Client: The target is a DUF2793 domain-containing protein.

Target sequence: MAFTGFHVFCAFAGGTGENGPRAAALLQRMQWSETLSAPGATTNAAPKGRQPYGDPIFYLRSSQDAWVAIGPAPDASNGPRMLLAANTDFGLYVDPGDKLAWLPA

Starting binder: SNEEKAERALYAMIKPAMRRLQRMLTELSAAFDAKDKEGVRRRAEALLDYLDELEEEFEALKAEGQSTDLISGFLQQPKNFRKLIALMQ

Co-folded model of the target and the binder:
Amino acid sequence: MAFTGFHVFCAFAGGTGENGPRAAALLQRMQWSETLSAPGATTNAAPKGRQPYGDPIFYLRSSQDAWVAIGPAPDASNGPRMLLAANTDFGLYVDPGDKLAWLPA
Amino acid sequence: SNEEKAERALYAMIKPAMRRLQRMLTELSAAFDAKDKEGVRRRAEALLDYLDELEEEFEALKAEGQSTDLISGFLQQPKNFRKLIALMQ
């Protein structure tokens, strides 16, 4: 069966400081991943950035056009949200403590 | 080394560019959600213009022989943003 729902994984973008490791196009040190087959929010949150791995990012993909909210208490129904296109991978810088919520558009 | 300095400069450019794209996308999405047609048009045009600038910069870096792995991953983001903008128009 083909992927349906919303998949997000959390990793680090790589270092941008003088002593950090080189960042690659690929995500480094995956922290967690969640597949949300129904609308809702992740249970995991973005960690603090850390040397040598840099800032946290969410890398996400939806099987359908989706509203996405990111924050410590995200609300994809009533809060600030952004539109993401179906079957398109997005990498987004996030802040420590952020979670992700989604809703079909 | 000169290669290390160039790579750090490239990474330093990438994060601010991505943060700017994220802000512009959020503002565009808010205008779309609010049914603000003129706001959508204005913000989509600005975002498309910025994506054109980024793609020119990335093509220049590619022509200089920069690592294709890093540039290739980042180059997919402009295409994905264009697809999303078309969806909102």
């Amino acid at each position: 069966m083909a992927f349906t729902g919303f998949h997000v994984f959390c990793a680090f973008a790589g270092g941008t400081g003088e002593n950090g490791p080189r960042a690659a196009a690929l995500l480094q040190r995956m922290q967690w991943s969640e597949t949300l087959s129904a609308p809702g929010a992740t249970t995991n949150a973005a960690p603090k950035g850390r040397q040598p791995y840099g800032d946290p990012i969410f890398y996400l993909r939806s099987s359908q056009d989706a509203w996405v909210a990111i924050g410590p208490a995200p609300d994809a129904s009533n809060g600030p949200r952004m539109l993401l296109a179906a079957n398109t991978d997005f990498g987004l810088y996030v802040d420590p403590g952020d979670k992700l919520a989604w809703l079909p558009a | 080394s000169n290669e290390e300095k160039a790579e750090r400069a490239l990474y330093a450019m990438i994060k601010p560019a991505m943060r700017r794209l994220q802000r512009m996308l959020t503002e565009l999405s808010a205008a779309f959600d609010a049914k603000d047609k003129e706001g959508v048009r204005r913000r989509a045009e600005a975002l498309l213009d910025y994506l054109d600038e980024l793609e020119e910069e990335f093509e220049a870096l590619k022509a200089e022989g920069q690592s294709t792995d890093l540039i290739s991953g980042f180059l997919q983001q402009p295409k994905n943003f264009r697809k999303l903008i078309a969806l909102m128009q």

Consultant: Every structure and outcome here is a computed prediction, with no measured affinity behind it.

Client: What does the binder edit L84→K do?

Consultant: It is disfavored by the calculation, so the start remains the reference, the best design so far. On helix 3, leucine rests against target L83, L84, A85 and F90; lysine keeps only target L84 and F90. Its charge probably suits this nonpolar patch poorly.

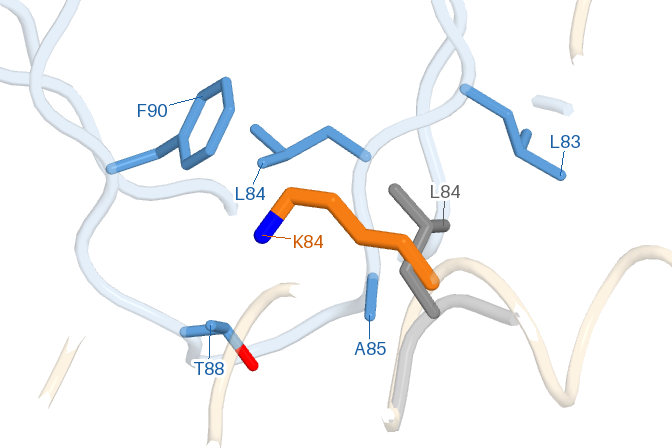
L84→K near target L83, L84, A85 and F90, with the old side chain gray, the new orange and target residues blue. The close-ups each come from a single predicted structure, whose polar contacts are dashed; a bond that most other predictions lack is treated as absent in the text.

Client: And F32→Y + N80→H?

Consultant: The pair is predicted to be beneficial and becomes the reference. On helix 1, tyrosine preserves phenylalanine's contacts with target W67 and L83. On helix 3, histidine retains packing against target T88 and F90 and a hydrogen bond to D89's backbone, while adding packing with D89. Neither edit can be credited alone.

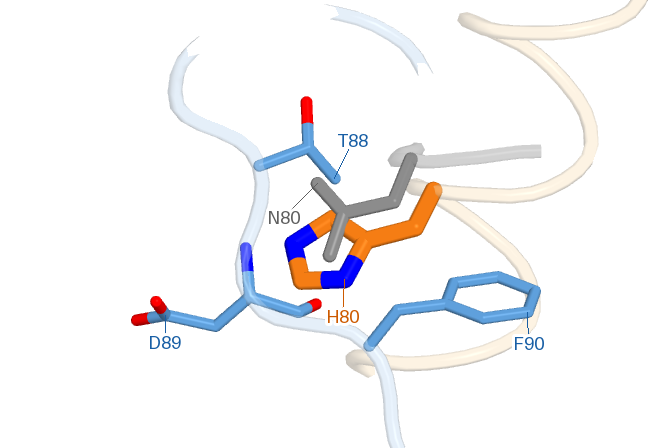
N80→H beside target T88, D89 and F90.

Client: What about R19→K?

Consultant: It is predicted to be neutral, so arginine stays. On helix 1, arginine lies against target Y93, bonds to its backbone and forms a salt bridge with D95. The shorter lysine only grazes both, suggesting these contacts are dispensable here.

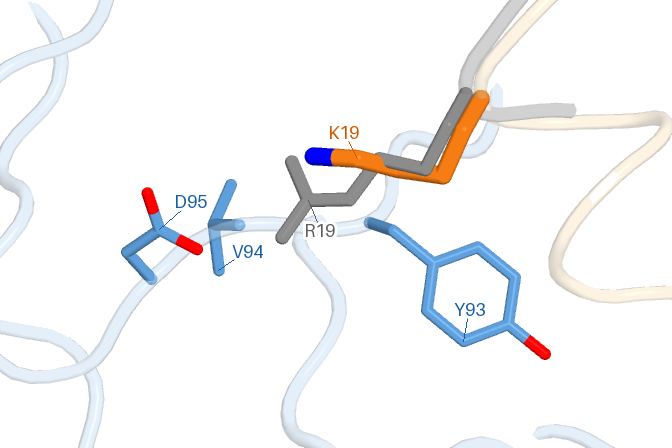
R19→K near target Y93 and D95.

Client: How does D33→A + H80→N fare?

Consultant: The calculation favors it, and both edits carry forward. Alanine on helix 1 still touches target W67 but gives up aspartate's salt bridge to R81. The restored asparagine loses packing with target D89 but keeps the backbone bond. These contacts don't readily explain the gain.

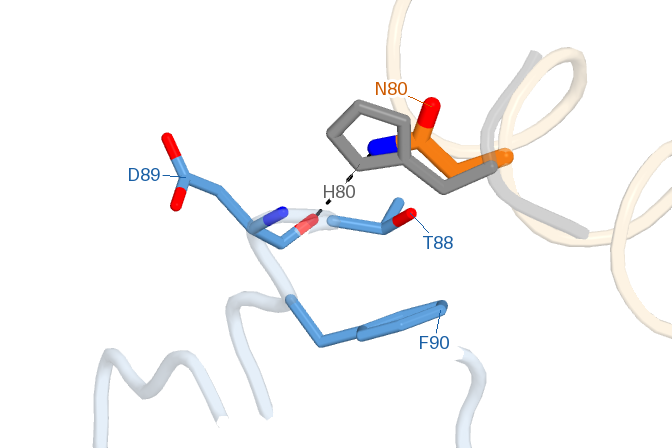
H80→N beside target T88, D89 and F90.

Client: What happens with R19→K + Q22→L?

Consultant: This round is predicted to be strongly deleterious and is dropped. Lysine keeps arginine's contacts this time. Leucine, also on helix 1, still meets target L92 and adds M82, but cannot make glutamine's hydrogen bond to the Y93 backbone. Since R19→K alone is neutral on an earlier reference, that lost bond is the likelier cause.

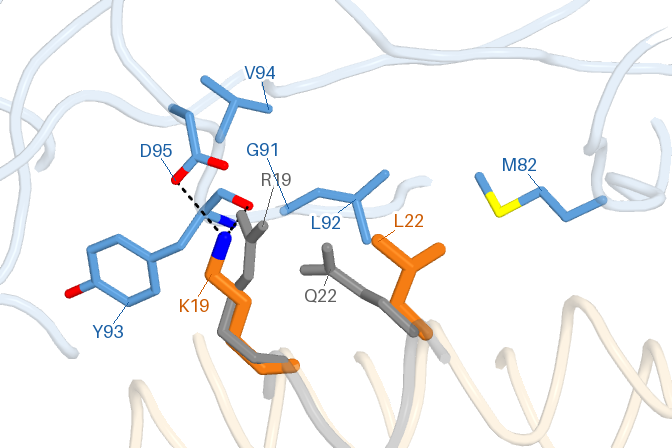
R19→K + Q22→L with target M82, L92, Y93 and D95.

Client: And L84→S?

Consultant: It is strongly favored by the calculation and gives the new reference. Serine trades leucine's nonpolar packing for hydrogen bonds to the backbone of target L83 and A85. Binder Q77 also gains a bond to target D89's backbone and contact with F90. A small hydroxyl may satisfy exposed backbone groups while letting helix 3 settle differently.

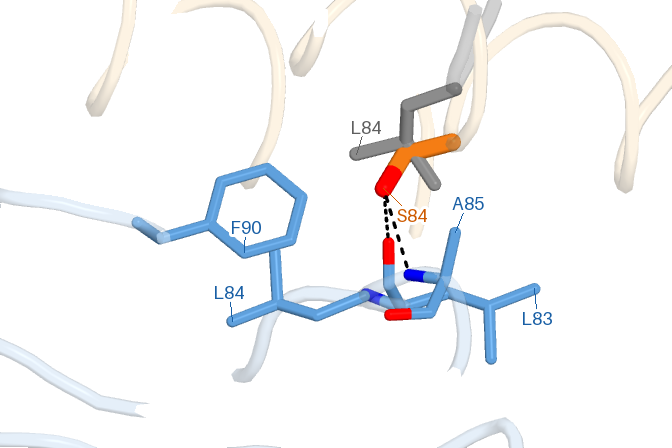
L84→S with target L83, L84, A85 and F90.

Client: What comes of E3→M + M88→H?

Consultant: The prediction is neutral, leaving the reference unchanged. Position 3, on helix 1, has no stable target contact either way. On helix 3, histidine leans on target L83 as methionine does, though binder S84 loses its bond to that residue.

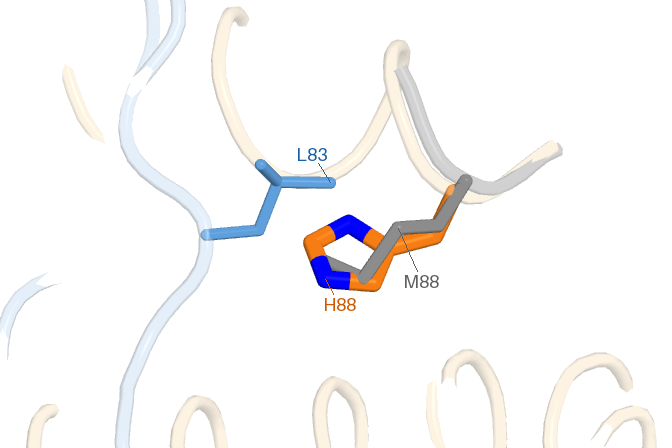
M88→H beside target L83.

Client: How about S29→R + A33→E?

Consultant: The calculation strongly disfavors this helix 1 pair, so neither stays. Serine touches target M82 and bonds to the L83 backbone. Arginine instead reaches target W67 and R81, bonding to R81's backbone but bringing two positive charges together. Glutamate, where alanine has only glancing contact, meets target W67 and forms a salt bridge with R81, while binder Y32 loses target W67 and L83. Crowding and repulsion are plausible, but neither edit is isolated.

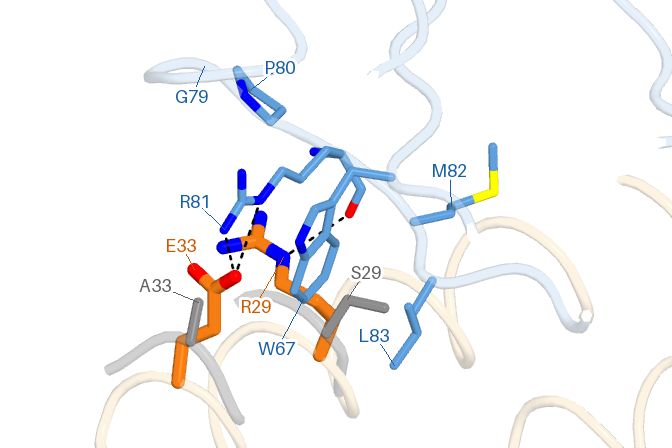
S29→R + A33→E near target W67, R81, M82 and L83.

Client: And A46→E + S84→F?

Consultant: Together they are predicted to be neutral, and the reference holds. Position 46, on helix 2, stays off the interface. Phenylalanine replaces serine's hydrogen bonds with packing against target L84, A85, T88 and F90, while binder Q77 loses its backbone bonds. Aromatic packing may compensate, so smallness seems unnecessary; why leucine does less well is unclear.

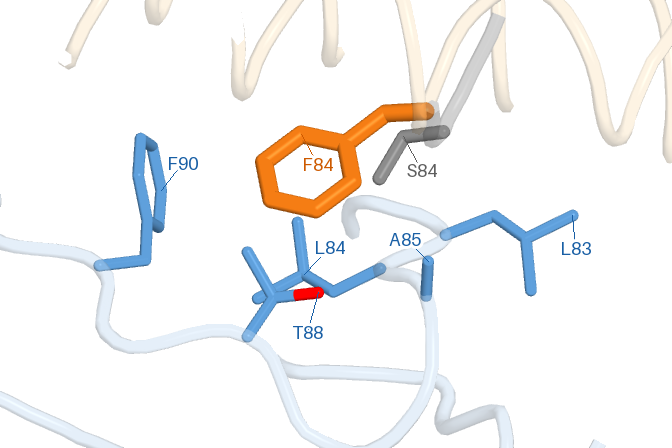
S84→F with target L84, A85, T88 and F90.

Client: What does E3→Y + E7→K give?

Consultant: The calculation shows no preference, so neither is kept. Position 3 still lacks a steady partner, and position 7 on helix 1 switches from target R22 to T16. Its contact with R22 appears replaceable.

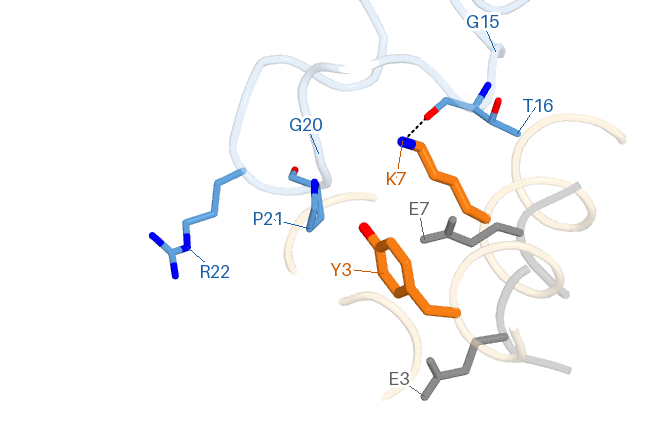
E3→Y + E7→K with target T16 and R22.

Client: What about E4→A + Q77→F?

Consultant: This round is predicted to be neutral and isn't retained. Position 4, on helix 1, has no lasting target contact. On helix 3, glutamine touches target F90 and bonds to the D89 and G91 backbones; phenylalanine instead lies against target L26, Y59 and G91. Packing may offset the lost bonds.

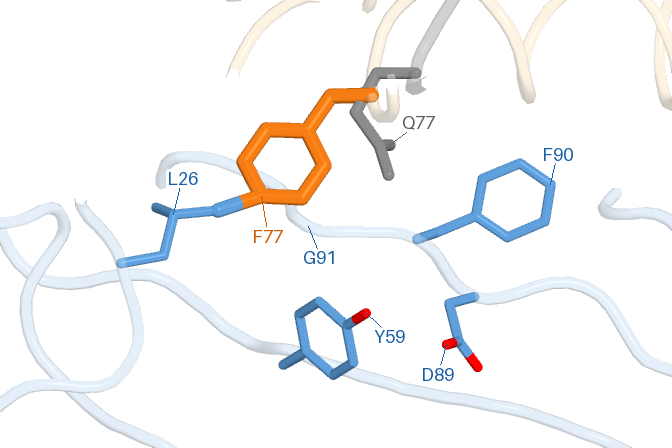
Q77→F among target L26, Y59, D89, F90 and G91.

Client: And E3→H alone?

Consultant: It is neither favored nor disfavored, so glutamate remains. Neither side chain engages the target consistently, although binder R19 gains a bond to target V94's backbone.

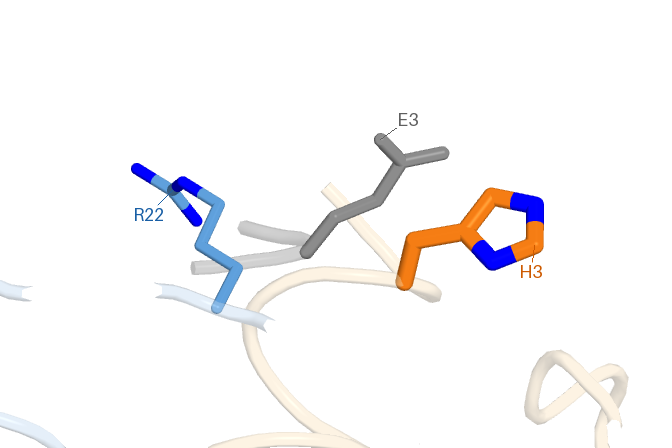
E3→H shown with target R22.

Client: How does F74→Y fare?

Consultant: The predicted effect is neutral, and phenylalanine stays. Both rings on helix 3 meet target L26, but tyrosine exchanges packing against target Y93 for a hydrogen bond to it, apparently an even trade.

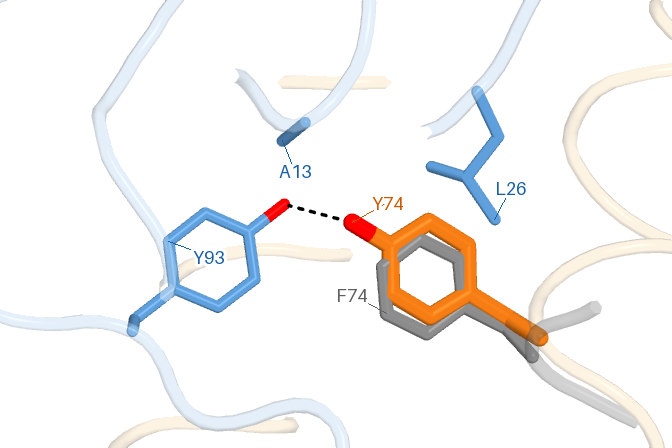
F74→Y near target L26 and Y93.

Client: What happens with E3→F + Q66→V?

Consultant: The calculation rates it level with the reference, which stands. Neither position 3 nor loop position 66 holds a target contact before or after. Elsewhere, binder Y11 trades target G14 for R22.

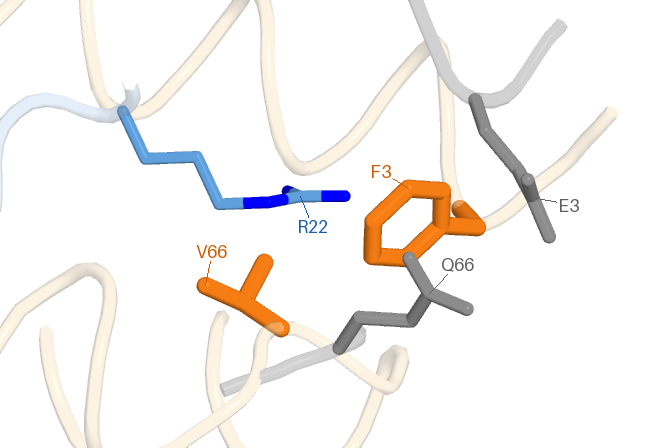
E3→F + Q66→V with target R22, the old binder overlaid on the new pose.

Client: And Q66→I?

Consultant: It is predicted to be neutral and is set aside. Like glutamine, isoleucine finds no steady partner on the target, so its nonpolar surface probably has nothing to cover.

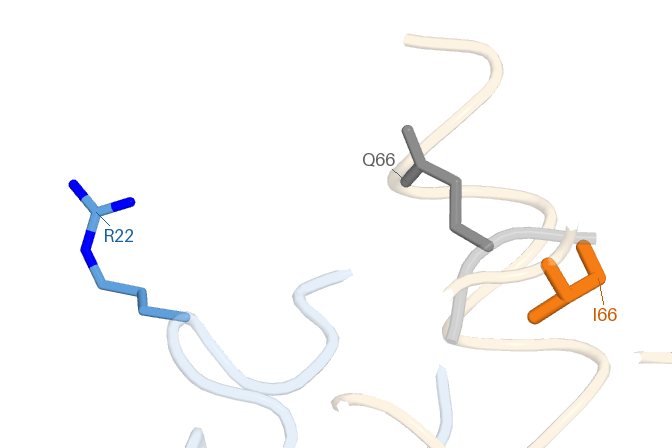
Q66→I shown with target R22.

Client: What about E3→T + N80→F?

Consultant: The pair comes out neutral in the calculation and isn't adopted. Position 3 remains unengaged. Phenylalanine keeps contact with target T88 and F90 and replaces asparagine's bond to the D89 backbone with packing, which may compensate.

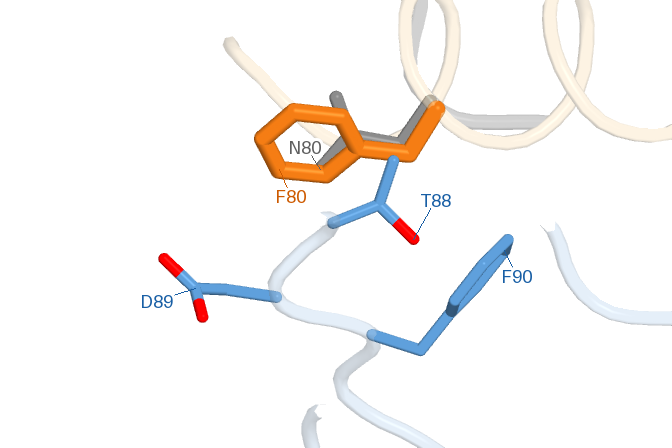
N80→F beside target T88, D89 and F90.

Client: Which design is best overall?

Consultant: The round six reference, carrying F32→Y + D33→A + L84→S, is strongly favored over the start, with a confidently predicted interface.

Final binder: SNEEKAERALYAMIKPAMRRLQRMLTELSAAYAAKDKEGVRRRAEALLDYLDELEEEFEALKAEGQSTDLISGFLQQPKNFRKSIALMQ

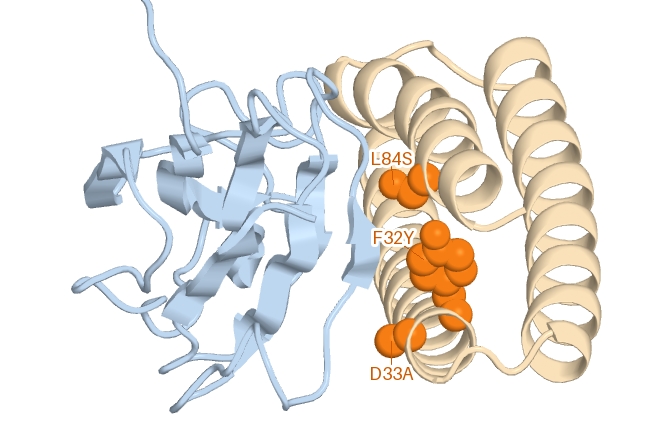
The final complex, with the target pale blue, the binder pale orange and side chains differing from the start as orange spheres.

Client: What does this target want from a binder?

Consultant: The predictions favor hydrogen bonds to its strand backbones, surrounded by nonpolar packing. On helix 1, that means uncharged polar Q22 and small S29, bonding to target Y93 and L83 respectively. Binder M18 and L25 cover target Y93 and M82, and aromatic Y32, beside a small A33, covers target W67 and L83.

On helix 3, serine at 84 gives the clearest single predicted gain, though a phenylalanine variant matches it. Binder F74, F81 and L87 supply nonpolar contact around target L26, F90 and L83. Binder positions 77 and 80 appear to accept either hydrogen-bonding amides or aromatic rings.

The predictions argue against lysine at binder 84, probably leucine at 22, and arginine at 29 combined with glutamate at 33. Salt bridges from binder 19 and 33 appear optional, and edits away from the interface bring no predicted benefit.